Target, protein DsrB from Chimaeribacter: MQVNDLVTVKTDGGPRREGVILAVEQFNEGVMYLVQLEDYPTGIWFFNEVDSLDGTFVEPRTPPSSS

Starting antibody Fv, with heavy (HC) and light (LC) chains each numbered sequentially: VH: QVQLQQSGPELVRPGASVKMSCKASGYTFDYYFIHWVKQRPGQALEWIGMIFHYNGMTTLNQKFRGKATLNVDKSSNTAYMQLSSLTSEDSAVYYCARGNLGFDYWGQGTTLTVSS VL: DIQMTQSPASLSASVGETVTITCRASENINNYLTWYQQKQGKSPQLLVYNANNLAEGVPSRFSGSGSGTQFSLKINSLQPEDFGGYFCQHSLGSPKTFGGGTKLEVK

Here is the predicted structure of the unmutated complex.
Amino acid sequence: MQVNDLVTVKTDGGPRREGVILAVEQFNEGVMYLVQLEDYPTGIWFFNEVDSLDGTFVEPRTPPSSS
Amino acid sequence: QVQLQQSGPELVRPGASVKMSCKASGYTFDYYFIHWVKQRPGQALEWIGMIFHYNGMTTLNQKFRGKATLNVDKSSNTAYMQLSSLTSEDSAVYYCARGNLGFDYWGQGTTLTVSS
Amino acid sequence: DIQMTQSPASLSASVGETVTITCRASENINNYLTWYQQKQGKSPQLLVYNANNLAEGVPSRFSGSGSGTQFSLKINSLQPEDFGGYFCQHSLGSPKTFGGGTKLEVK
């Protein structure tokens, strides 16, 4: 996943939200993504930890087929 | 609104260590980095590193590995930076800052003077 | 590390003049270039993010432009409060690096 990719993000107890990746920071423990959401145009950081038991916070979103 | 309040000025001798703080308020999410920046007159600002408030994950500028140590205390919403083995080259103003598409919140700065 | 080269280092100008400050990145940073203003003895203040977006409350006489490796900050019709320091920063990965700064002084 890279900058400008369409994604969904895991929320705490709610449905996954749609967003766009604004930045990526690499760590040995996993990857941090800055994700733009409708109410956070400058983004919120999410962490995809390697081998997380809570699953993946940021996942690719395949948009519906055009037309 | 986000405010970053830094600890007061420090006057220390060479070889000592110092620990300075950056207390954040006005934000309800734990998912942000605190950045630390060094400013000396006549020199470019230097990014020291960043720490993720939620889990304490840290990235340091390689220039500051062994010099700076970053920590966070979630219960007090406070980030800390420790500088070790101080020399006159460490005399500077140190800022903490926060932001995603640029640092839009800065602390007031902590002046460190290392004097023999 | 990505190097940021900022010019000029100092600049003298009069109120009402238009000035341009530039930054060059040693590698492509897309549009992840930020401009700050810093008054003597004060914390930096965000002016422009993502190369050309004005931060909240920044007057429209400021504008940023550029992409890739070449970036500019333009200040139209200088006001007395615009004198001080300016510097750029890239935010494409780590380490973050800053330009060397520009001191804008009244002539």

All structures and binding effects described here are computed predictions, not measurements.

## Mutant 1

What does HC L101F with LC S94L do to the starting design?

Result: Predicted affinity falls, and the starting design remains the current lead. HC Leu101 rests against target Leu22 and Leu34, while LC Ser94 grazes target Glu25. Both replacements are bulkier and might crowd the interface, but the mutant cannot be placed reliably enough to tell.

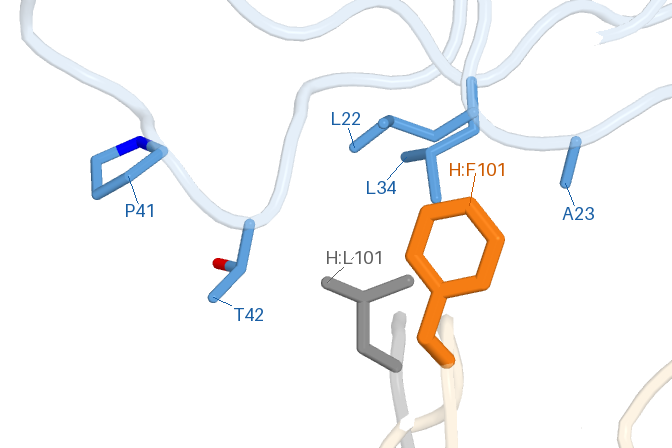
HC L101F, overlaid on the starting pose near target Leu22 and Leu34, with the old side chain gray, the new one orange and target residues blue. Here and below, any dashes link polar atoms that lie close in one sampled model; the text counts only contacts that most of the models share.

## Mutant 2

How does HC Y31R/N55T fare?

Result: The pair is predicted to be harmless but brings no gain, so it is not kept. HC Tyr31 brushes target Ile44 and Trp45, whereas arginine brushes only Trp45. HC Thr55 gives up a faint contact with target Phe47, and HC Asn100 loses its hydrogen bond to the target Thr42 backbone. The mutated side chains probably contribute little in this pose.

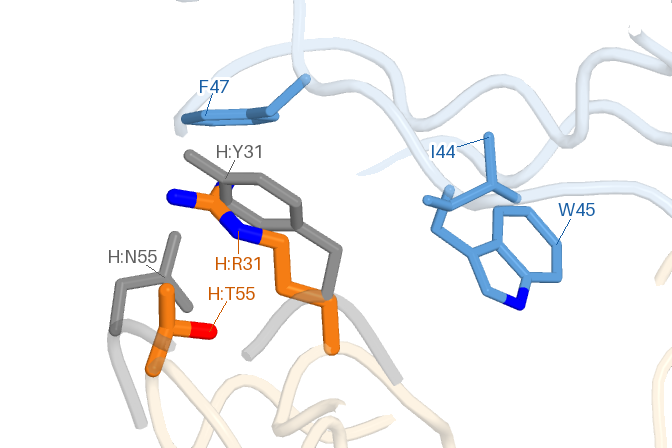
HC Y31R/N55T beside target Ile44, Trp45 and Phe47.

## Mutant 3

What follows from HC F33L with LC Y32F?

Result: A predicted gain makes this the current lead. HC Leu33 keeps the phenylalanine's contacts with target Met32 and Trp45 but lets go of Phe27. LC Phe32 meets target Val3, as the tyrosine does. Elsewhere, HC Tyr31 now settles against target Tyr40 and Ile44 and forms a backbone-to-backbone hydrogen bond with Trp45. The smaller leucine may let its loop sit closer, though neither mutation is tested alone.

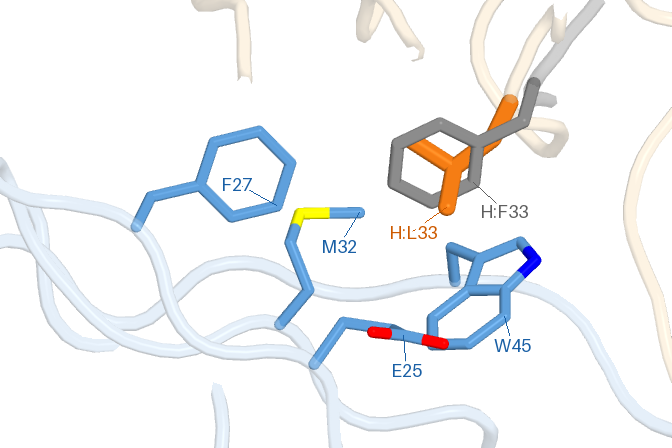
HC F33L among target Phe27, Met32 and Trp45.

## Mutant 4

What happens when HC M57D and LC S91K add two charges?

Result: Predicted affinity falls sharply, and the current lead stands. HC Met57 lies against target Phe27, Glu29 and Phe47, and LC Ser91 just reaches target Glu25. The mutant has no dependable modelled position. Aspartate is plausibly a poor match for two aromatic rings and an acid, but the lysine may share the blame.

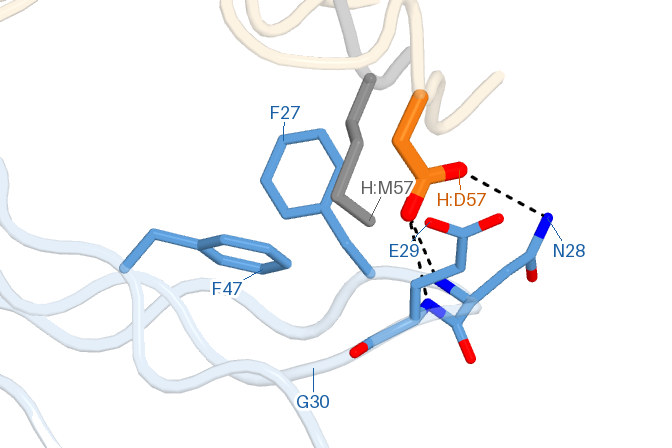
HC M57D near target Phe27, Glu29 and Phe47.

## Mutant 5

How does HC Y31M/M50V/F52I compare with the current lead?

Result: It brings a large predicted loss and is dropped. In the current lead, HC Tyr31 contacts target Tyr40 and Ile44, HC Met50 contacts target Glu25 and Phe27, and HC Phe52 contacts target Met32, Trp45 and Phe47. The new contacts are uncertain. All three replacements are hydrophobic, which suggests that shape and reach matter as well.

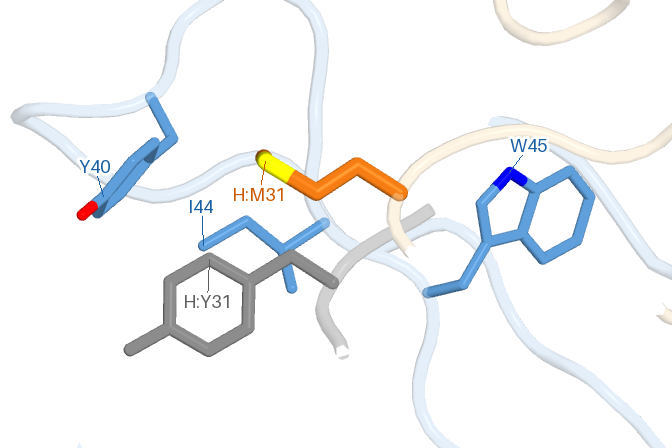
HC Y31M beside target Tyr40, Ile44 and Trp45.

## Mutant 6

What is the effect of HC M50N/N100V?

Result: The pair is predicted to be harmful and is not kept. HC Asn50 has no stable partner, whereas methionine reaches target Glu25 and Phe27. HC Val100 retains the contact with target Leu34 but cannot make asparagine's side-chain hydrogen bonds to Thr42. Lost packing at HC position 50 is one plausible cost, though the two effects cannot be separated.

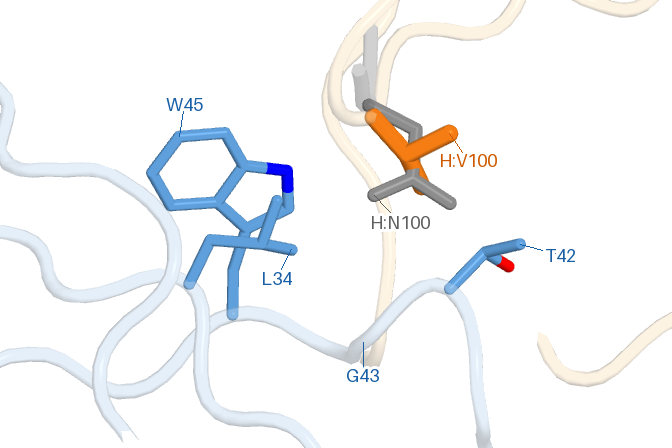
HC N100V near target Leu34 and Thr42.

## Mutant 7

Where does HC N100S/L101F take the design?

Result: Predicted affinity falls, leaving the current lead in place. HC Ser100 trades packing on target Leu34 and hydrogen bonds to Thr42 for glancing contacts. HC Phe101 keeps target Leu22 but meets Thr42 instead of Leu34, and HC Tyr31 loses target Tyr40. Looser coverage of Leu34 may contribute to the loss.

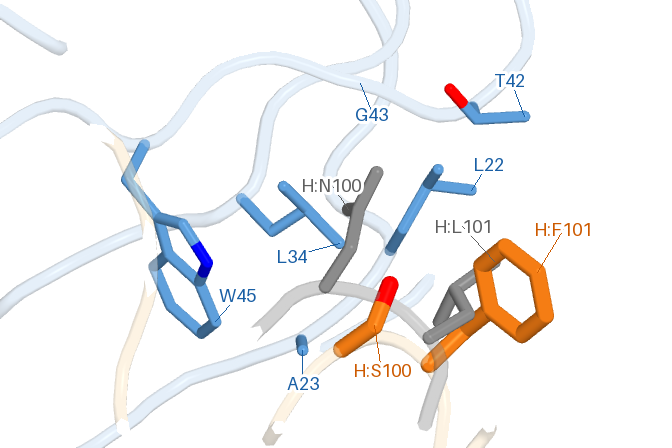
HC N100S/L101F facing target Leu22, Leu34 and Thr42.

## Mutant 8

What comes of HC Y31R/L101F with LC G93K?

Result: This is a predicted loss, and nothing carries forward. HC Arg31 keeps target Ile44 and reaches Phe46 and Phe57, but loses Tyr40 and the backbone bond to Trp45. HC Phe101 retains both target leucines, while LC Lys93 loses glycine's slight contact with target Glu25.

Nearby, target Ile44 exchanges HC Tyr32 for HC Phe29, and target Trp45 bonds to HC Asn100 instead of the HC Gly99 backbone. The new contacts apparently do not make up for the old.

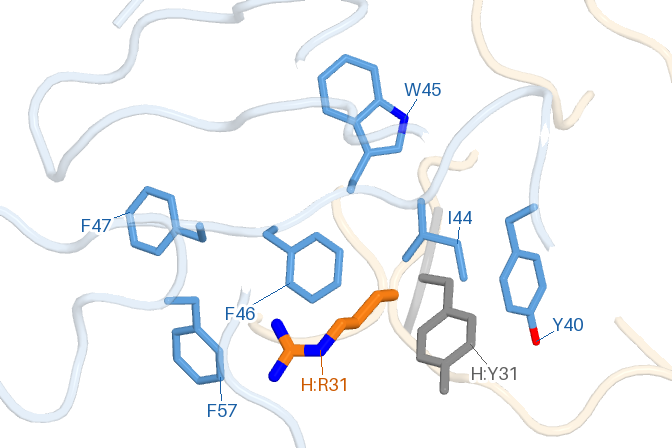
HC Y31R among target Tyr40, Ile44, Trp45, Phe46 and Phe57.

## Mutant 9

How does the design respond to HC Y54F/M57I/N100T?

Result: Predicted affinity rises, and all three mutations enter the current lead. HC Ile57 keeps target Phe27, Glu29 and Phe47 and adds Met32, so its branched side chain may suit this largely hydrophobic patch. HC Phe54 loses tyrosine's faint contact with target Phe57. HC Thr100 stays against target Leu34 without the hydrogen bonds to Thr42, which therefore seem dispensable. No single mutation can take the credit.

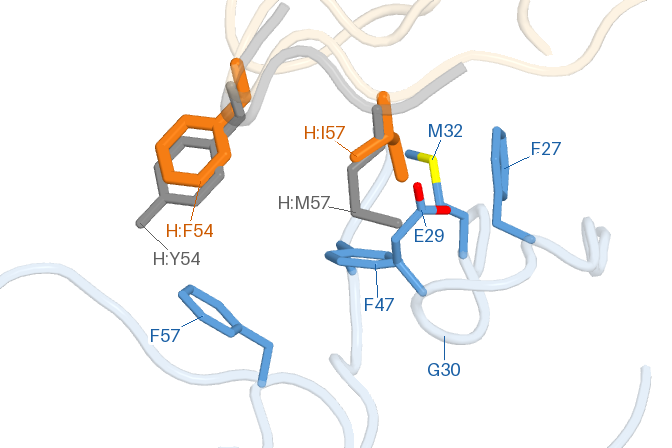
HC Y54F/M57I near target Phe27, Met32, Phe47 and Phe57.

## Mutant 10

What does HC L33I/F52W/L101F do?

Result: The trio is predicted to be very harmful and is discarded. HC Leu33 and HC Phe52 share target Met32 and Trp45, while HC Leu101 covers target Leu22 and Leu34. Altered branching and two larger side chains could overfill these sites, but the mutant's placement is too uncertain to confirm that.

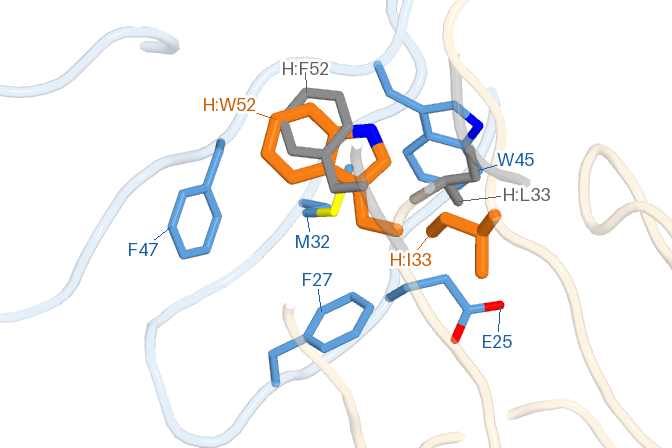
HC L33I/F52W beside target Met32, Trp45 and Phe47.

## Mutant 11

Which way does HC Y32E/I57M/L101M move the prediction?

Result: Predicted affinity falls steeply, so the current lead stays. The mutations replace HC Tyr32 on target Ile44, HC Ile57 on the patch around target Phe27, and HC Leu101 on the target's leucine pair. No trustworthy binding arrangement emerges. Methionine at HC position 57 is tolerated in earlier leads, so suspicion falls more on the other two mutations, perhaps the charge beside target Ile44.

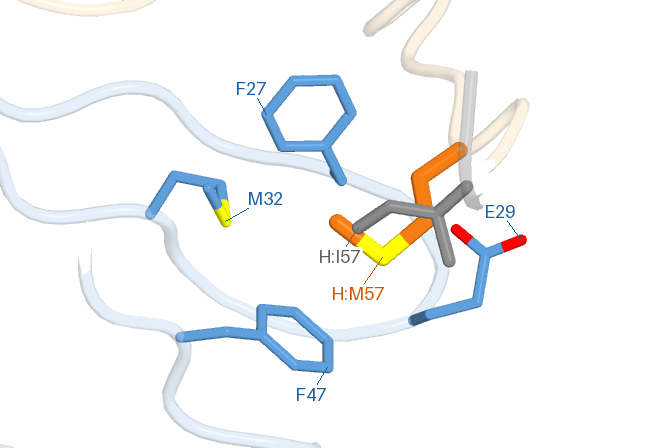
HC I57M near target Phe27, Glu29, Met32 and Phe47.

## Mutant 12

What is the outcome of LC F32E/S91D?

Result: A large predicted loss rules the pair out. LC Phe32 lies against target Val3 and Ala23, whereas glutamate only skims Val3. LC Asp91 replaces serine's light contact with a negative charge close to target Glu25. Lost hydrophobic contact and charge repulsion probably both contribute.

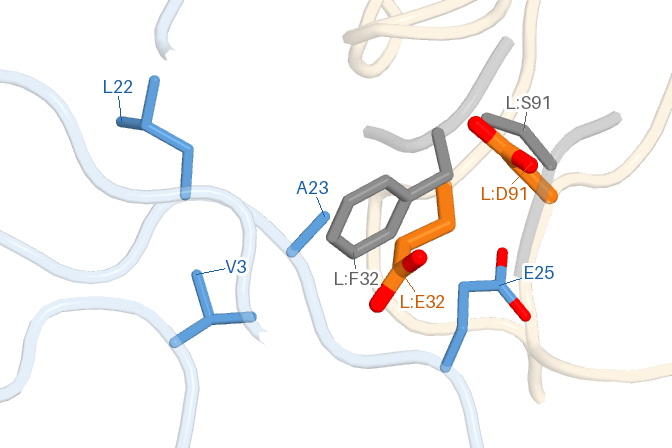
LC F32E/S91D facing target Val3, Ala23 and Glu25.

## Mutant 13

What if LC G93R/K96L moves a positive charge along the loop?

Result: The move is predicted to be very harmful and is not adopted. LC Lys96 forms a salt bridge with target Glu25, which LC Gly93 only grazes. Leucine cannot make that bridge, and the arginine apparently does not compensate, although the mutant's contacts cannot be assigned reliably.

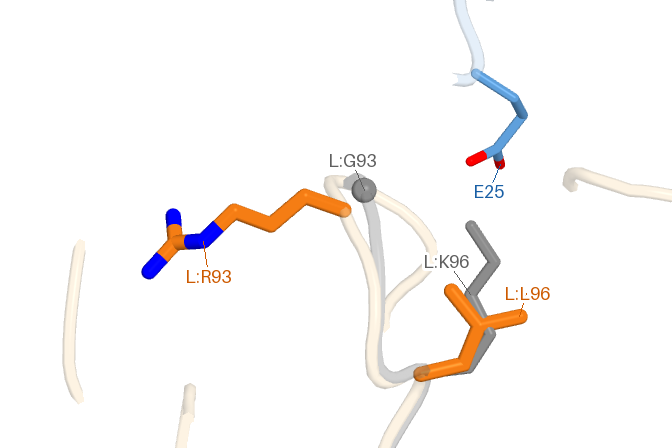
LC G93R/K96L, overlaid on the current lead's pose near target Glu25.

## Mutant 14

How does HC Y31E with LC G93K perform?

Result: Predicted affinity falls far below that of the current lead, which is retained. HC Glu31 keeps target Ile44 and the backbone bond to Trp45 but loses Tyr40. LC Lys93 finds no lasting partner, not even target Glu25, which glycine brushes. The tyrosine ring may supply packing that the backbone bond cannot replace, though losing glycine's flexibility could also matter.

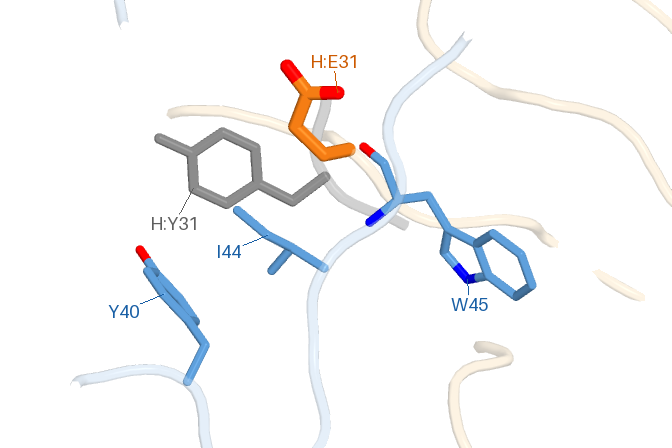
HC Y31E beside target Tyr40, Ile44 and Trp45.

## Mutant 15

What happens with three adjacent mutations, HC Y31R/Y32R/L33I?

Result: The predicted loss is large, and none is kept. HC Arg31 exchanges target Tyr40 for Phe46 and Phe57, retaining Ile44 and the backbone bond to Trp45. HC Arg32 swaps packing on target Ile44 for a hydrogen bond to the Gly43 backbone. HC Ile33 keeps leucine's partners, target Met32 and Trp45. This surface seems to prefer aromatic rings to flexible, charged side chains.

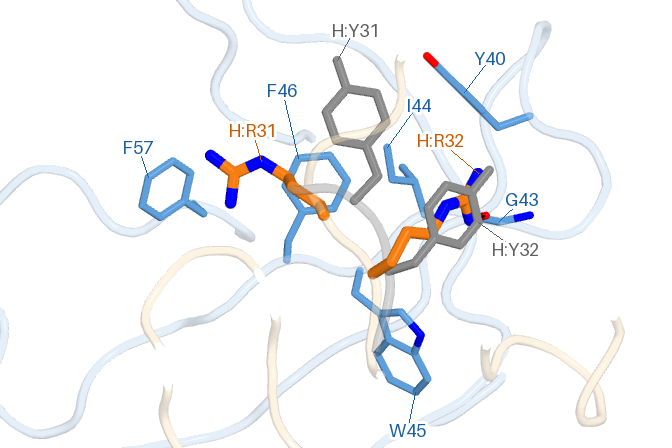
HC Y31R/Y32R among target Tyr40, Gly43, Ile44 and Trp45.

## Mutant 16

What do HC M50R and LC K96R do together?

Result: They are predicted to be strongly harmful, so the current lead is unchanged. HC Arg50 keeps methionine's contacts with target Glu25 and Phe27 and adds a salt bridge to Glu25. LC Arg96 bridges to the same glutamate, as lysine does. These contacts do not explain the loss, although confining two bulky positive groups around one acid may be costly.

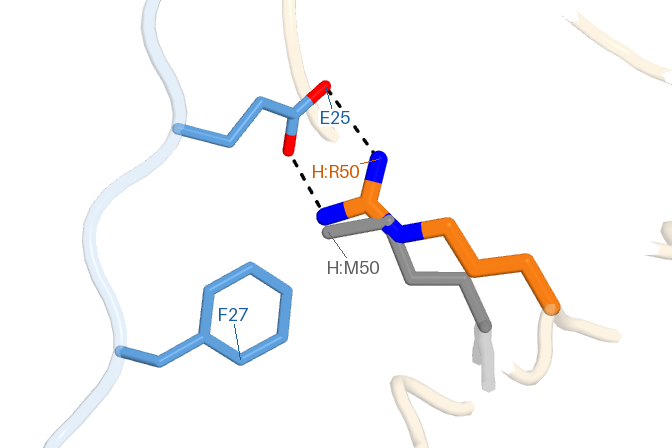
HC M50R next to target Glu25 and Phe27.

## Mutant 17

How does HC N55R with LC S91I turn out?

Result: The pair is predicted to be helpful and joins the current lead. HC Arg55 replaces asparagine's faint contact with target Phe47 by a salt bridge to Glu49. LC Ile91, like serine, only grazes target Glu25. HC Phe54 now rests on target Phe47, while HC Phe52 loses target Trp45 and Phe47. Pairing with a separate acid is a plausible source of the gain, but that effect is not isolated.

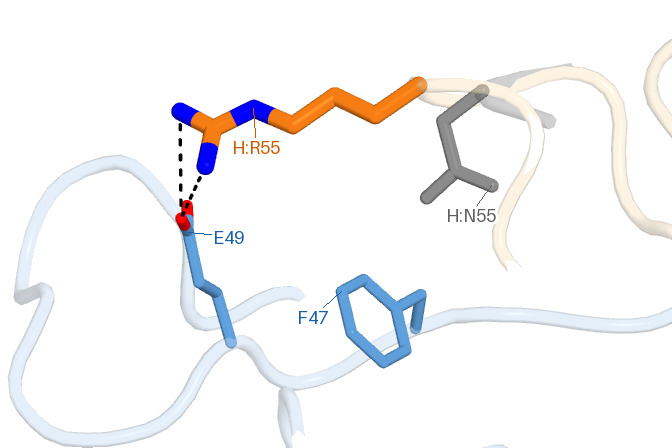
HC N55R near target Phe47 and Glu49.

## The final design

Mutant 17 is the best design overall, with a large predicted gain over the start and a confidently modelled interface. It carries HC F33L/Y54F/N55R/M57I/N100T and LC Y32F/S91I.

Final sequence: VH: QVQLQQSGPELVRPGASVKMSCKASGYTFDYYLIHWVKQRPGQALEWIGMIFHFRGITTLNQKFRGKATLNVDKSSNTAYMQLSSLTSEDSAVYYCARGTLGFDYWGQGTTLTVSS VL: DIQMTQSPASLSASVGETVTITCRASENINNFLTWYQQKQGKSPQLLVYNANNLAEGVPSRFSGSGSGTQFSLKINSLQPEDFGGYFCQHILGSPKTFGGGTKLEVK

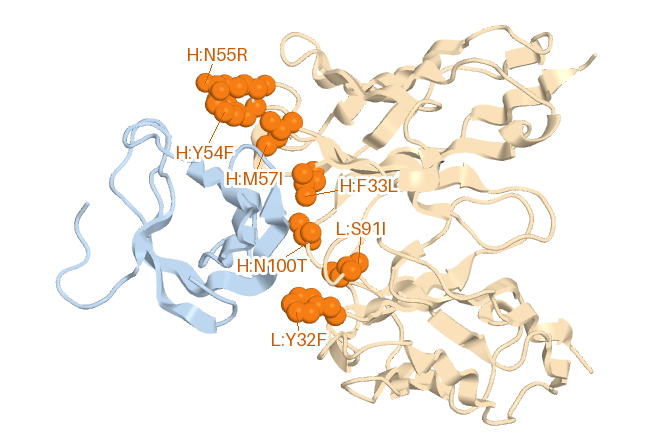
The whole final complex, with the target pale blue, the binder pale orange and side chains that differ from the start as orange spheres.

## What this target wants

The predictions favor closely fitted hydrophobic side chains across the target's strands. HC Leu33, Met50, Phe52, Phe54 and Ile57 cover the patch formed by target Phe27, Met32, Trp45 and Phe47. HC Thr100 and Leu101 together cover target Leu22 and Leu34, and LC Phe32 covers target Val3 and Ala23. Tyrosines are favored at HC positions 31 and 32, around target Tyr40 and Ile44, while the backbones of HC Tyr31 and Gly99 hydrogen-bond to target Trp45.

The favored charge pattern gives two target acids one partner each: LC Lys96 for Glu25 and HC Arg55 for Glu49.

The predictions disfavor charges in place of packing residues, an acid or a pair of arginines near target Glu25, and removal of LC Lys96. Every mutant that replaces HC Leu101 also shows a predicted loss. Because the mutations always come in groups, these preferences for individual positions remain inferences.